# Substitutions in a minibinder against ribosomal protein uS8

The binder covers a patch of β-strands and neighbouring loops on small ribosomal subunit protein uS8 from Psychrobacter arcticus. The strands present mostly small side chains, including valine, serine and threonine, while the loops carry more charged groups and offer backbone atoms for hydrogen bonding. The binder, an 84-residue helical miniprotein, meets this surface with its second and third helices.

Target sequence: MSMQDTVGDMLTRIRNAQMANKVSVAMPSSKLRKSIADLLVNEGYVASAVVTEENNNKATLTIVLKYFEGKAVIETIQRFSRPGLRQHRGKDAIPTVKQGMGVAIVSTSQGIMSDRAARAAGIGGEIVAFVA

Starting binder sequence: PDSPPDAKKNKKKIKAANKRREAAQKRIKELGFDTSQIDELYKTVMKAIRKAEREGNYKKAAKDMQFLADAYEQDLAHRIYEAQ

Here is the predicted structure of the unmutated complex.
Amino acid sequence: MSMQDTVGDMLTRIRNAQMANKVSVAMPSSKLRKSIADLLVNEGYVASAVVTEENNNKATLTIVLKYFEGKAVIETIQRFSRPGLRQHRGKDAIPTVKQGMGVAIVSTSQGIMSDRAARAAGIGGEIVAFVA
Amino acid sequence: PDSPPDAKKNKKKIKAANKRREAAQKRIKELGFDTSQIDELYKTVMKAIRKAEREGNYKKAAKDMQFLADAYEQDLAHRIYEAQ
């Protein structure tokens, strides 16, 4: 994974950890990664997230993965927009994922939010990823 | 750092959360499951908890210990499902 696509790396780490049936996944923290993790917690796709600081000023984001009836709650998580091919959509063109049963992660001027929240706020943005 | 009343409250939360964590870990072991993965999480987060306690930030220490307790209890629930 390219270090230039930190969101893509985050999603890959989550996907790989779930495929391995792990309790949690850890990665270097950032404001962007934390915002995405908080969205995933709020939408019920992961159980919780914590940022821990070490004595060397490094911050680690740790996400506790969520399983239901032996299966990962996240069935799919896909990077949509990437540094070399960004995908912006106006408020009226924000995609719906699985007819509303999934979520699009949208980066807006007001921060990271779900497709539903962006439409309710009447703003568009970059479509970062799809989750279902 | 916490005020004295908040420190007392949060120290109680830390102790209660650790009891939850210990009980869940014991149950996972009793069911015959390996705890090595979640014990790695414990080691990482406990370093942060000990640091927060040294700094008098018992609110953060309590939050992190509750995070550990939640993680262990979820792992136990998942293991119980797998055993069925």
């Amino acid at each position: 994974m390219s270090m230039q696509d930190t969101v893509g790396d985050m999603l890959t780490r989550i996907r790989n950890a779930q495929m391995a049936n792990k309790v949690s996944v850890a990665m270097p923290s950032s404001k962007l990664r934390k915002s995405i993790a908080d969205l995933l917690v709020n939408e019920g796709y992961v159980a919780s997230a914590v940022v821990t600081e070490e004595n060397n000023n490094k911050a680690t984001l740790t996400i506790v993965l969520k399983y239901f009836e032996g299966k990962a709650v996240i069935e799919t998580i896909q990077r949509f927009s990437r540094p070399g091919l960004r995908q912006h959509r106006g408020k009226d063109a924000i995609p719906t994922v699985k007819q509303g049963m999934g979520v699009a992660i949208v980066s807006t001027s007001q921060g990271i939010m779900s497709d539903r929240a962006a439409r309710a706020a009447g703003i568009g943005g970059e479509i970062v990823a799809f989750v279902a | 750092p916490d005020s004295p009343p908040d420190a007392k409250k949060n120290k109680k939360k830390i102790k209660a959360a650790n009891k939850r964590r210990e009980a869940a870990q014991k149950r996972i072991k009793e069911l015959g499951f390996d705890t090595s993965q979640i014990d790695e999480l414990y080691k990482t987060v406990m370093k942060a908890i000990r640091k927060a306690e040294r700094e008098g930030n018992y609110k953060k220490a309590a939050k992190d210990m509750q995070f550990l307790a939640d993680a262990y209890e979820q792992d136990l629930a998942h293991r119980i499902y797998e055993a069925q």

All structures here are predicted, and every change in binding is a computational model's assessment of those structures, not a measurement.

In the starting design, binder helix 2 sets Q37 against target K22, I38 against target V23 and A48 against target T52. On helix 3, binder F67 lies across target S48, A49, V50 and V64, and binder A71 also meets that last valine. Further along, binder Q74 hydrogen-bonds to the backbone of target L65, while binder H78 and Y81 rest on the target loop running from Y67 to G70.

Each candidate is made from the best design so far, called the incumbent, and is compared with it. Substitutions always refer to the binder.

## P5E

P5E leaves predicted binding about where it was. Position 5 belongs to helix 1, and neither proline nor glutamate keeps up any contact with the target, so a neutral result is unsurprising. Elsewhere, binder L41 comes to rest against target T62, without evident benefit. The starting design remains the incumbent.

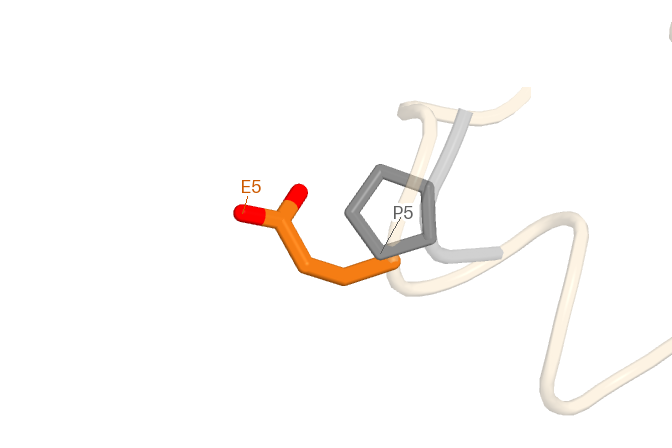
The P5E site, with the old side chain in gray and the new one in orange; target residues, blue in the close-ups, are too distant to appear here. Each close-up shows one of several predicted models, with close polar atoms joined by dashes; the text counts only contacts that most of the models share.

## Y81R

The Y81R candidate performs on a par with the incumbent in silico. The tyrosine, near the end of helix 3, lies against target E69 and G70, whereas arginine only grazes target Y67, F68 and E69. Despite the nearby glutamate, the new positive charge forms no salt bridge. Binder K60 gains a hydrogen bond to the backbone of target V51, and binder I38 loses contact with target V23, so gains and losses may cancel. Tyrosine stays.

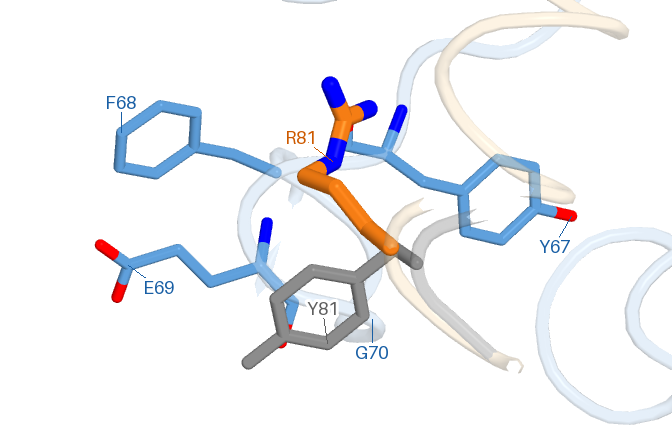
Y81R beside target Y67, F68, E69 and G70.

## D75H

With D75H, modelled binding is essentially unchanged. Aspartate at this helix 3 position hardly reaches target V23, and histidine makes fuller contact with it. At the same time, binder I38 lets go of that valine. One contact may simply be standing in for another, and the substitution is not kept.

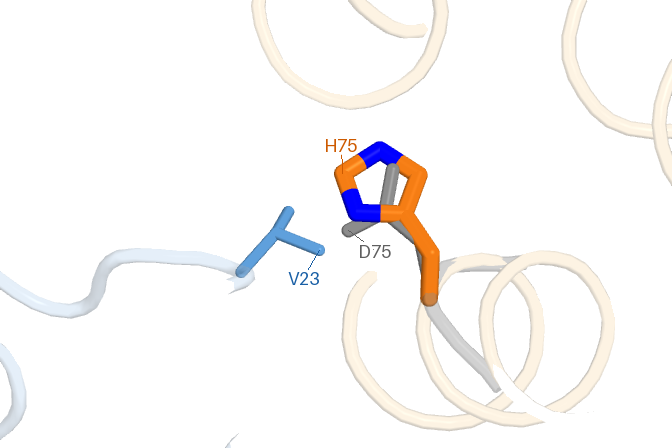
D75H next to target V23.

## E82L

E82L is predicted to strengthen binding. The glutamate, at the end of helix 3, has no lasting contact with the target, while leucine brushes target N21 and G70. A salt bridge also appears some way off, between binder K51 and target E53.

The leucine's own contacts are too light to explain the gain with certainty. Removing a negative charge near the loop that carries target E69 may help, as may leucine's ability to sit at an interface edge without needing a polar partner. This candidate becomes the incumbent.

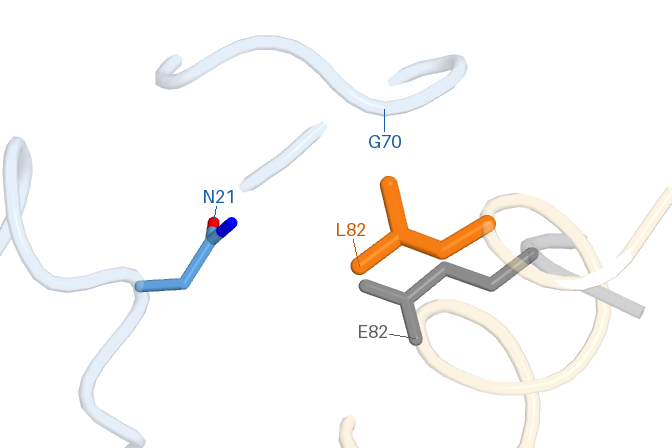
E82L with target N21 and G70.

## L41V

The L41V candidate underperforms in silico. From helix 2, leucine makes glancing contact with target V23, S24, T62 and V64, and the shorter valine reaches only S24. Binder Q37 and T44 gain contacts with target V23 and T52, respectively, but binder H78 loses the hydrogen bond it makes to target N21 in the incumbent.

Leucine probably fills useful space over the strands even without fitting tightly. Valine, which branches close to the backbone, is also less suited to a helix. Leucine is retained.

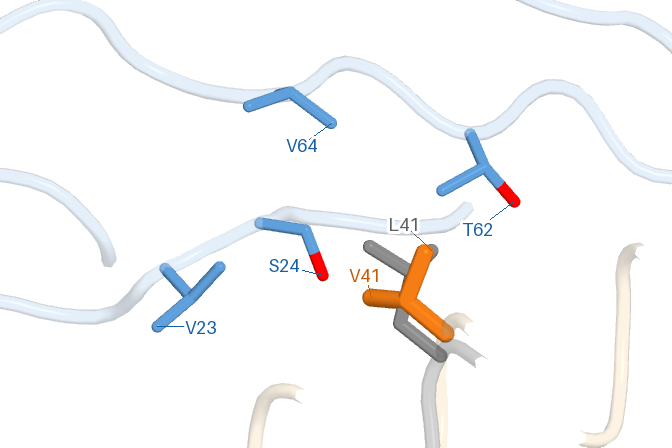
L41V opposite target V23, S24, T62 and V64.

## H78W

H78W is predicted to weaken binding severely. In the incumbent, this helix 3 histidine hydrogen-bonds to target N21 and nestles against target Y67 and G70. With tryptophan, the binder cannot be placed reliably on the target, so there are no new contacts to interpret. A plausible reading is that the double ring is too large for the space between these loops. The substitution is dropped.

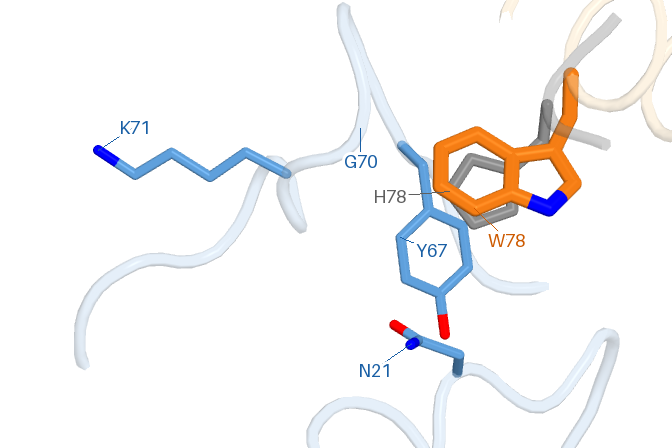
H78W among target N21, Y67, G70 and K71.

## Q37V

A large loss of predicted binding follows from Q37V. The incumbent's glutamine extends from helix 2 to form a hydrogen bond with the backbone of target V23, and the valine candidate yields no trustworthy docked arrangement. Valine is shorter and has no side-chain group that could make this bond, which suggests that the amide helps locate this end of the helix. Glutamine stays in place.

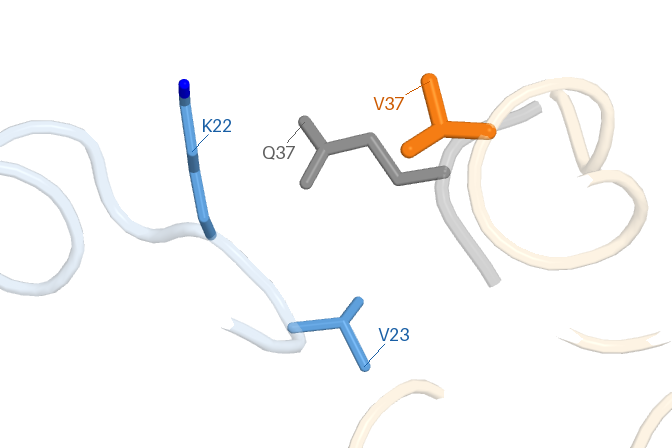
Q37V alongside target K22 and V23.

## V45Y

V45Y outperforms the incumbent in silico by a wide margin. Valine at this helix 2 position only skims target V50. Tyrosine reaches across to lie on target V50 and V64 and forms a hydrogen bond with target S48. Its chemistry appears well matched to the strands, with a ring to cover the exposed valines and a hydroxyl for the serine beside them.

The surrounding interface adjusts too. Binder Q37, L41 and T44 gain contacts with target V23, V64 and T62, respectively. Binder A48 leaves target T52, binder F67 leaves target A49, and the salt bridge from binder K51 to target E53 disappears. The candidate, now V45Y/E82L, takes over as the incumbent.

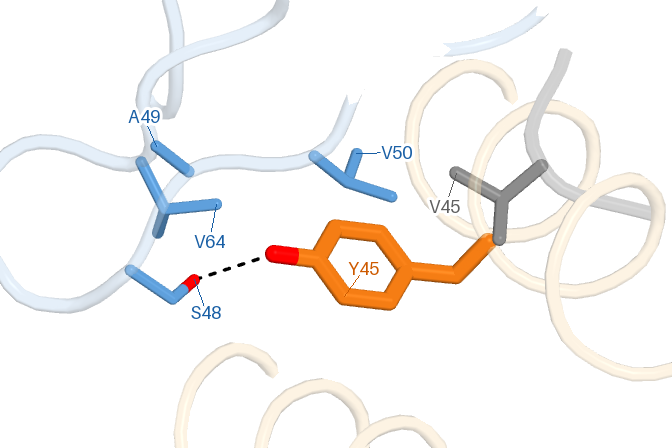
V45Y over target S48, A49, V50 and V64.

## Y45D

The Y45D candidate underperforms heavily in silico. It gives up the ring that covers target V50 and V64 and the hydroxyl that bonds to target S48, and no dependable model of the complex emerges. Aspartate can accept hydrogen bonds, but it is probably too short to reach the serine, and it would bring a charge up against nonpolar side chains. The incumbent keeps its tyrosine.

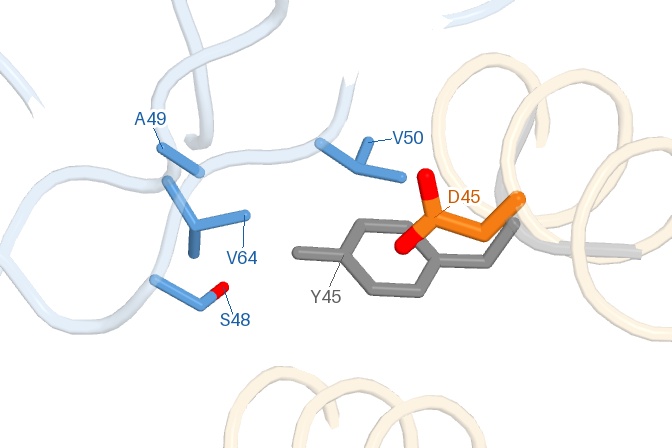
Y45D superimposed on the earlier design's pose, with target S48, A49, V50 and V64.

## L82H

L82H is expected to weaken binding greatly. In the current incumbent, the leucine sits against target N21. Histidine instead contacts target G70 and hydrogen-bonds to its backbone, and binder Y81 adds a hydrogen bond to the backbone of target E69.

These contacts do not account for so large a loss. Nonpolar contact near target N21 may matter, but the safer lesson is that extra hydrogen bonds do not guarantee a better prediction. Leucine is carried forward.

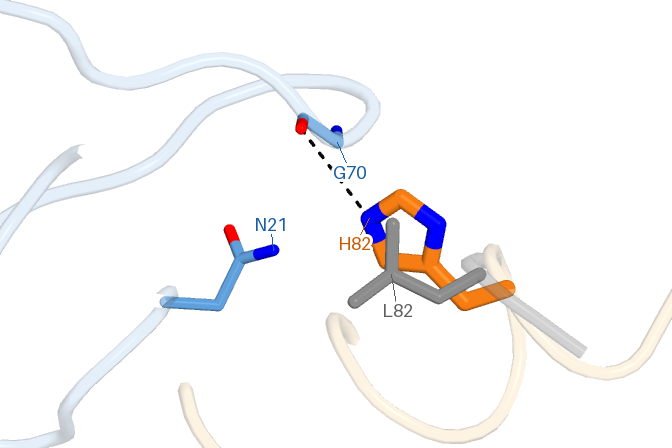
L82H near target N21 and G70.

## D70E

Although chemically conservative, D70E sharply weakens predicted binding. Neither aspartate nor glutamate at this helix 3 position holds a steady contact with the target. The binder as a whole shifts, however, and its Q37 no longer rests against target V23. The loss may reflect that movement, though the contacts do not show why an extra methylene group would cause it. The incumbent is unchanged.

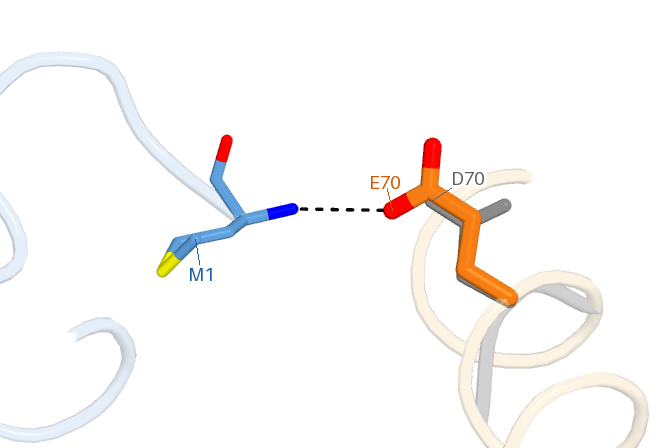
D70E with target M1, the old binder superimposed on the new pose.

## F67Q

In silico, F67Q outperforms the incumbent. Both phenylalanine and glutamine at this helix 3 position lie against target S48, so the contacts alone do not explain the gain.

The phenylalanine spans several strand residues in the starting design, but in the incumbent it is binder Y45 that covers target V50 and V64. A polar side chain may suit the remaining site beside a serine better than a large hydrophobic ring does. The new incumbent is V45Y/F67Q/E82L.

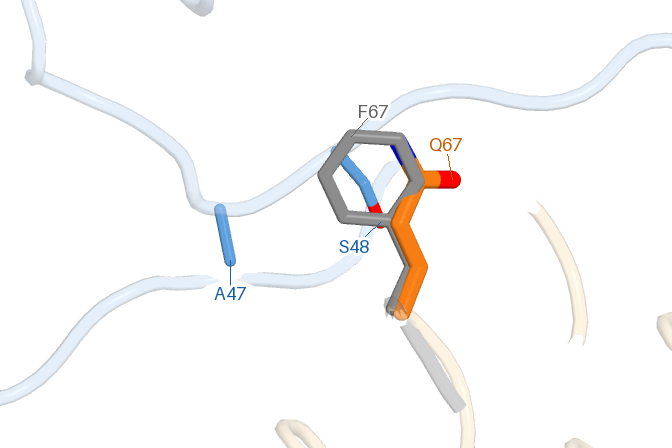
F67Q beside target A47 and S48.

## Q74W

Predicted binding weakens with Q74W. The glutamine projects from helix 3 to hydrogen-bond with the backbone of target L65 and Y67, and it leans on target K66 between them. Tryptophan keeps no stable contact at all. An amide can both donate and accept hydrogen bonds, which likely suits this stretch of exposed backbone in a way that a bulky indole cannot match. The candidate is set aside.

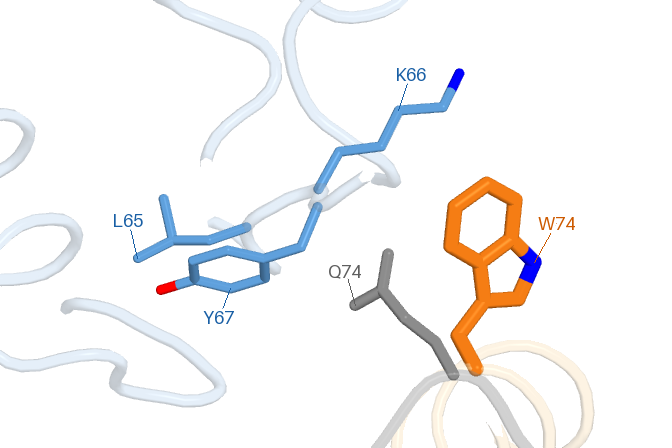
Q74W facing target L65, K66 and Y67.

## Y81A

Y81A makes no appreciable difference to computed binding. Alanine still meets target E69, although the contact with target G70 goes with the ring. Together with the neutral Y81R result, this suggests that the tyrosine contributes little despite lying at the interface. The incumbent stands.

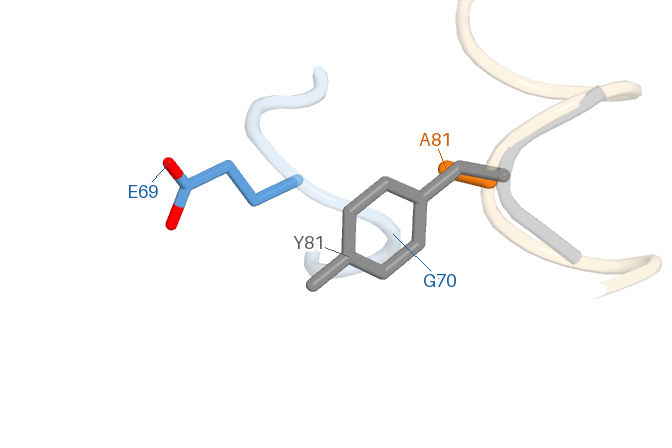
Y81A with target E69 and G70.

## K47L

The K47L candidate roughly ties with the incumbent in silico. Lysine on helix 2 lies along target T52 and forms a salt bridge with target E54, while leucine makes only faint contact with either. Salt bridges exposed to water often provide little net stabilization, which may be why this one is dispensable. With no advantage to leucine, lysine remains.

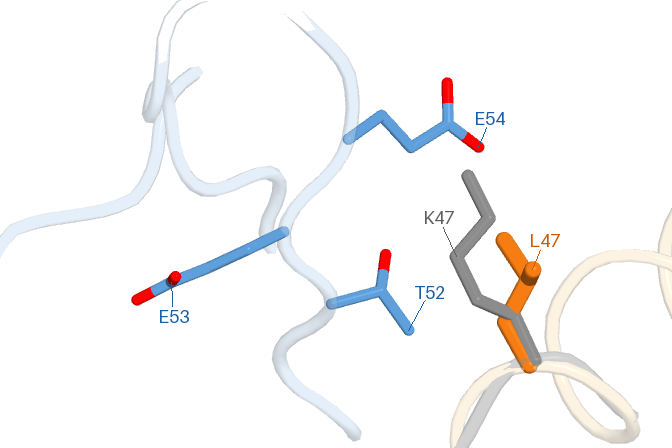
K47L near target T52, E53 and E54.

## H78L

H78L is predicted to neither strengthen nor weaken binding noticeably. Leucine preserves the contacts with target Y67 and G70 but cannot hydrogen-bond to target N21. Binder R79 picks up a bond to the backbone of that asparagine, and binder D75 settles against target V23, possibly compensating.

Read alongside H78W, the result suggests that size matters more at this position than histidine's particular hydrogen bond. The substitution is not adopted.

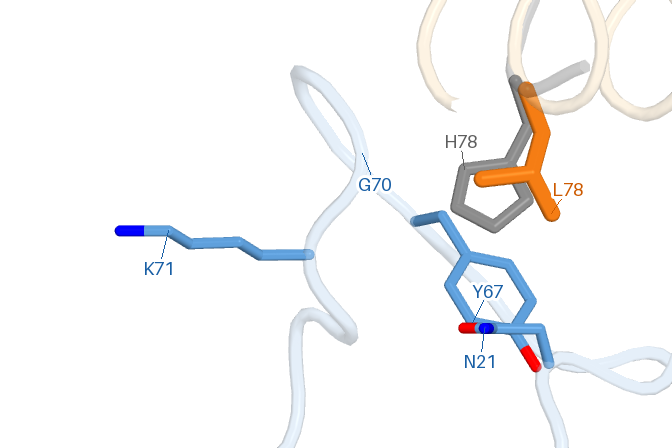
H78L among target N21, Y67, G70 and K71.

## Y45I

Y45I underperforms the incumbent in silico. Isoleucine keeps the contact with target V50 but neither reaches target V64 nor bonds to target S48. Binder Q37 and T44 also lose their packing against target V23 and T62, respectively.

Hydrophobicity alone therefore seems insufficient here. Valine, isoleucine and aspartate all lack tyrosine's combination of length, a broad ring and a polar tip, and tyrosine is kept.

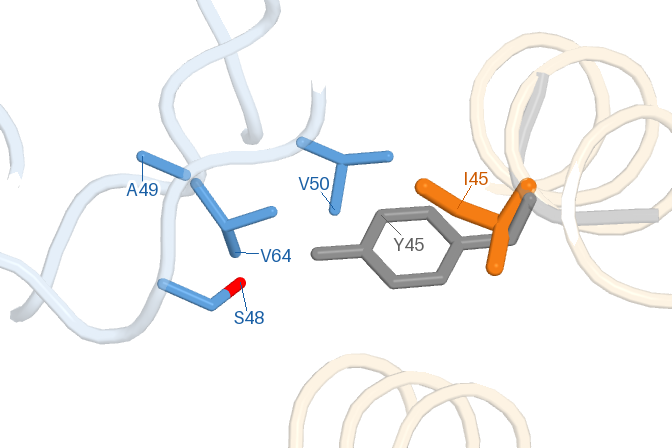
Y45I over target S48, A49, V50 and V64.

## D75Q

Modelled binding holds level with D75Q. Glutamine turns the aspartate's marginal contact with target V23 into a closer one, much as histidine does. Neither replacement improves the prediction, so added contact from this position appears to be worth little. Aspartate stays.

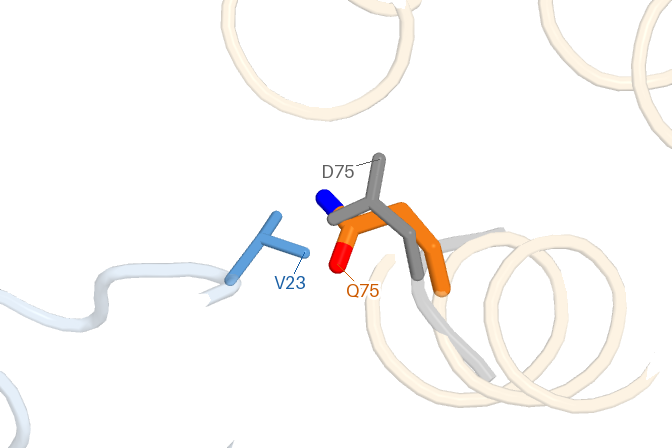
D75Q next to target V23.

## V45Y/F67Q/E82L

The best design overall is V45Y/F67Q/E82L. It far outperforms the starting design in silico, and its interface is predicted with confidence.

Final binder sequence: PDSPPDAKKNKKKIKAANKRREAAQKRIKELGFDTSQIDELYKTYMKAIRKAEREGNYKKAAKDMQQLADAYEQDLAHRIYLAQ

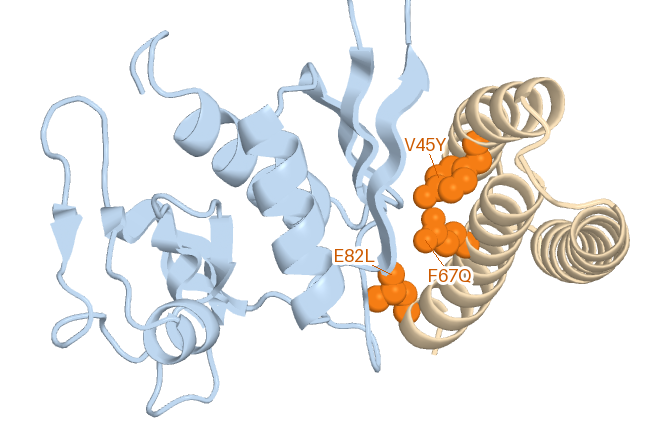
The whole final complex, with the target in pale blue, the binder in pale orange and the V45Y/F67Q/E82L side chains as orange spheres.

## What uS8 wants from a binder

Over the strands, the predictions favor tyrosine at binder position 45, where it covers target V50 and V64 and hydrogen-bonds to target S48. Nearby, leucine is preferred to valine at binder position 41. With the tyrosine present, glutamine does better than phenylalanine at binder position 67.

At the loops, the predictions favor side chains that can bond to the target's backbone: binder Q37 for target V23, and binder Q74 for target L65 and Y67. Binder position 78 suits a medium-sized residue, either histidine or leucine, against target Y67 and G70. At binder position 82, leucine is preferred to glutamate or histidine, although its contacts are modest. Binder positions 5, 47, 75 and 81 tolerate the replacements tried.

Within the binder, the predictions argue against a short or charged residue at 45, tryptophan at 74 or 78, valine at 37 or 41, and lengthening D70 to glutamate, which shifts the pose. They mainly reward covering the target's strand valines while preserving the hydrogen bonds to its loop backbone.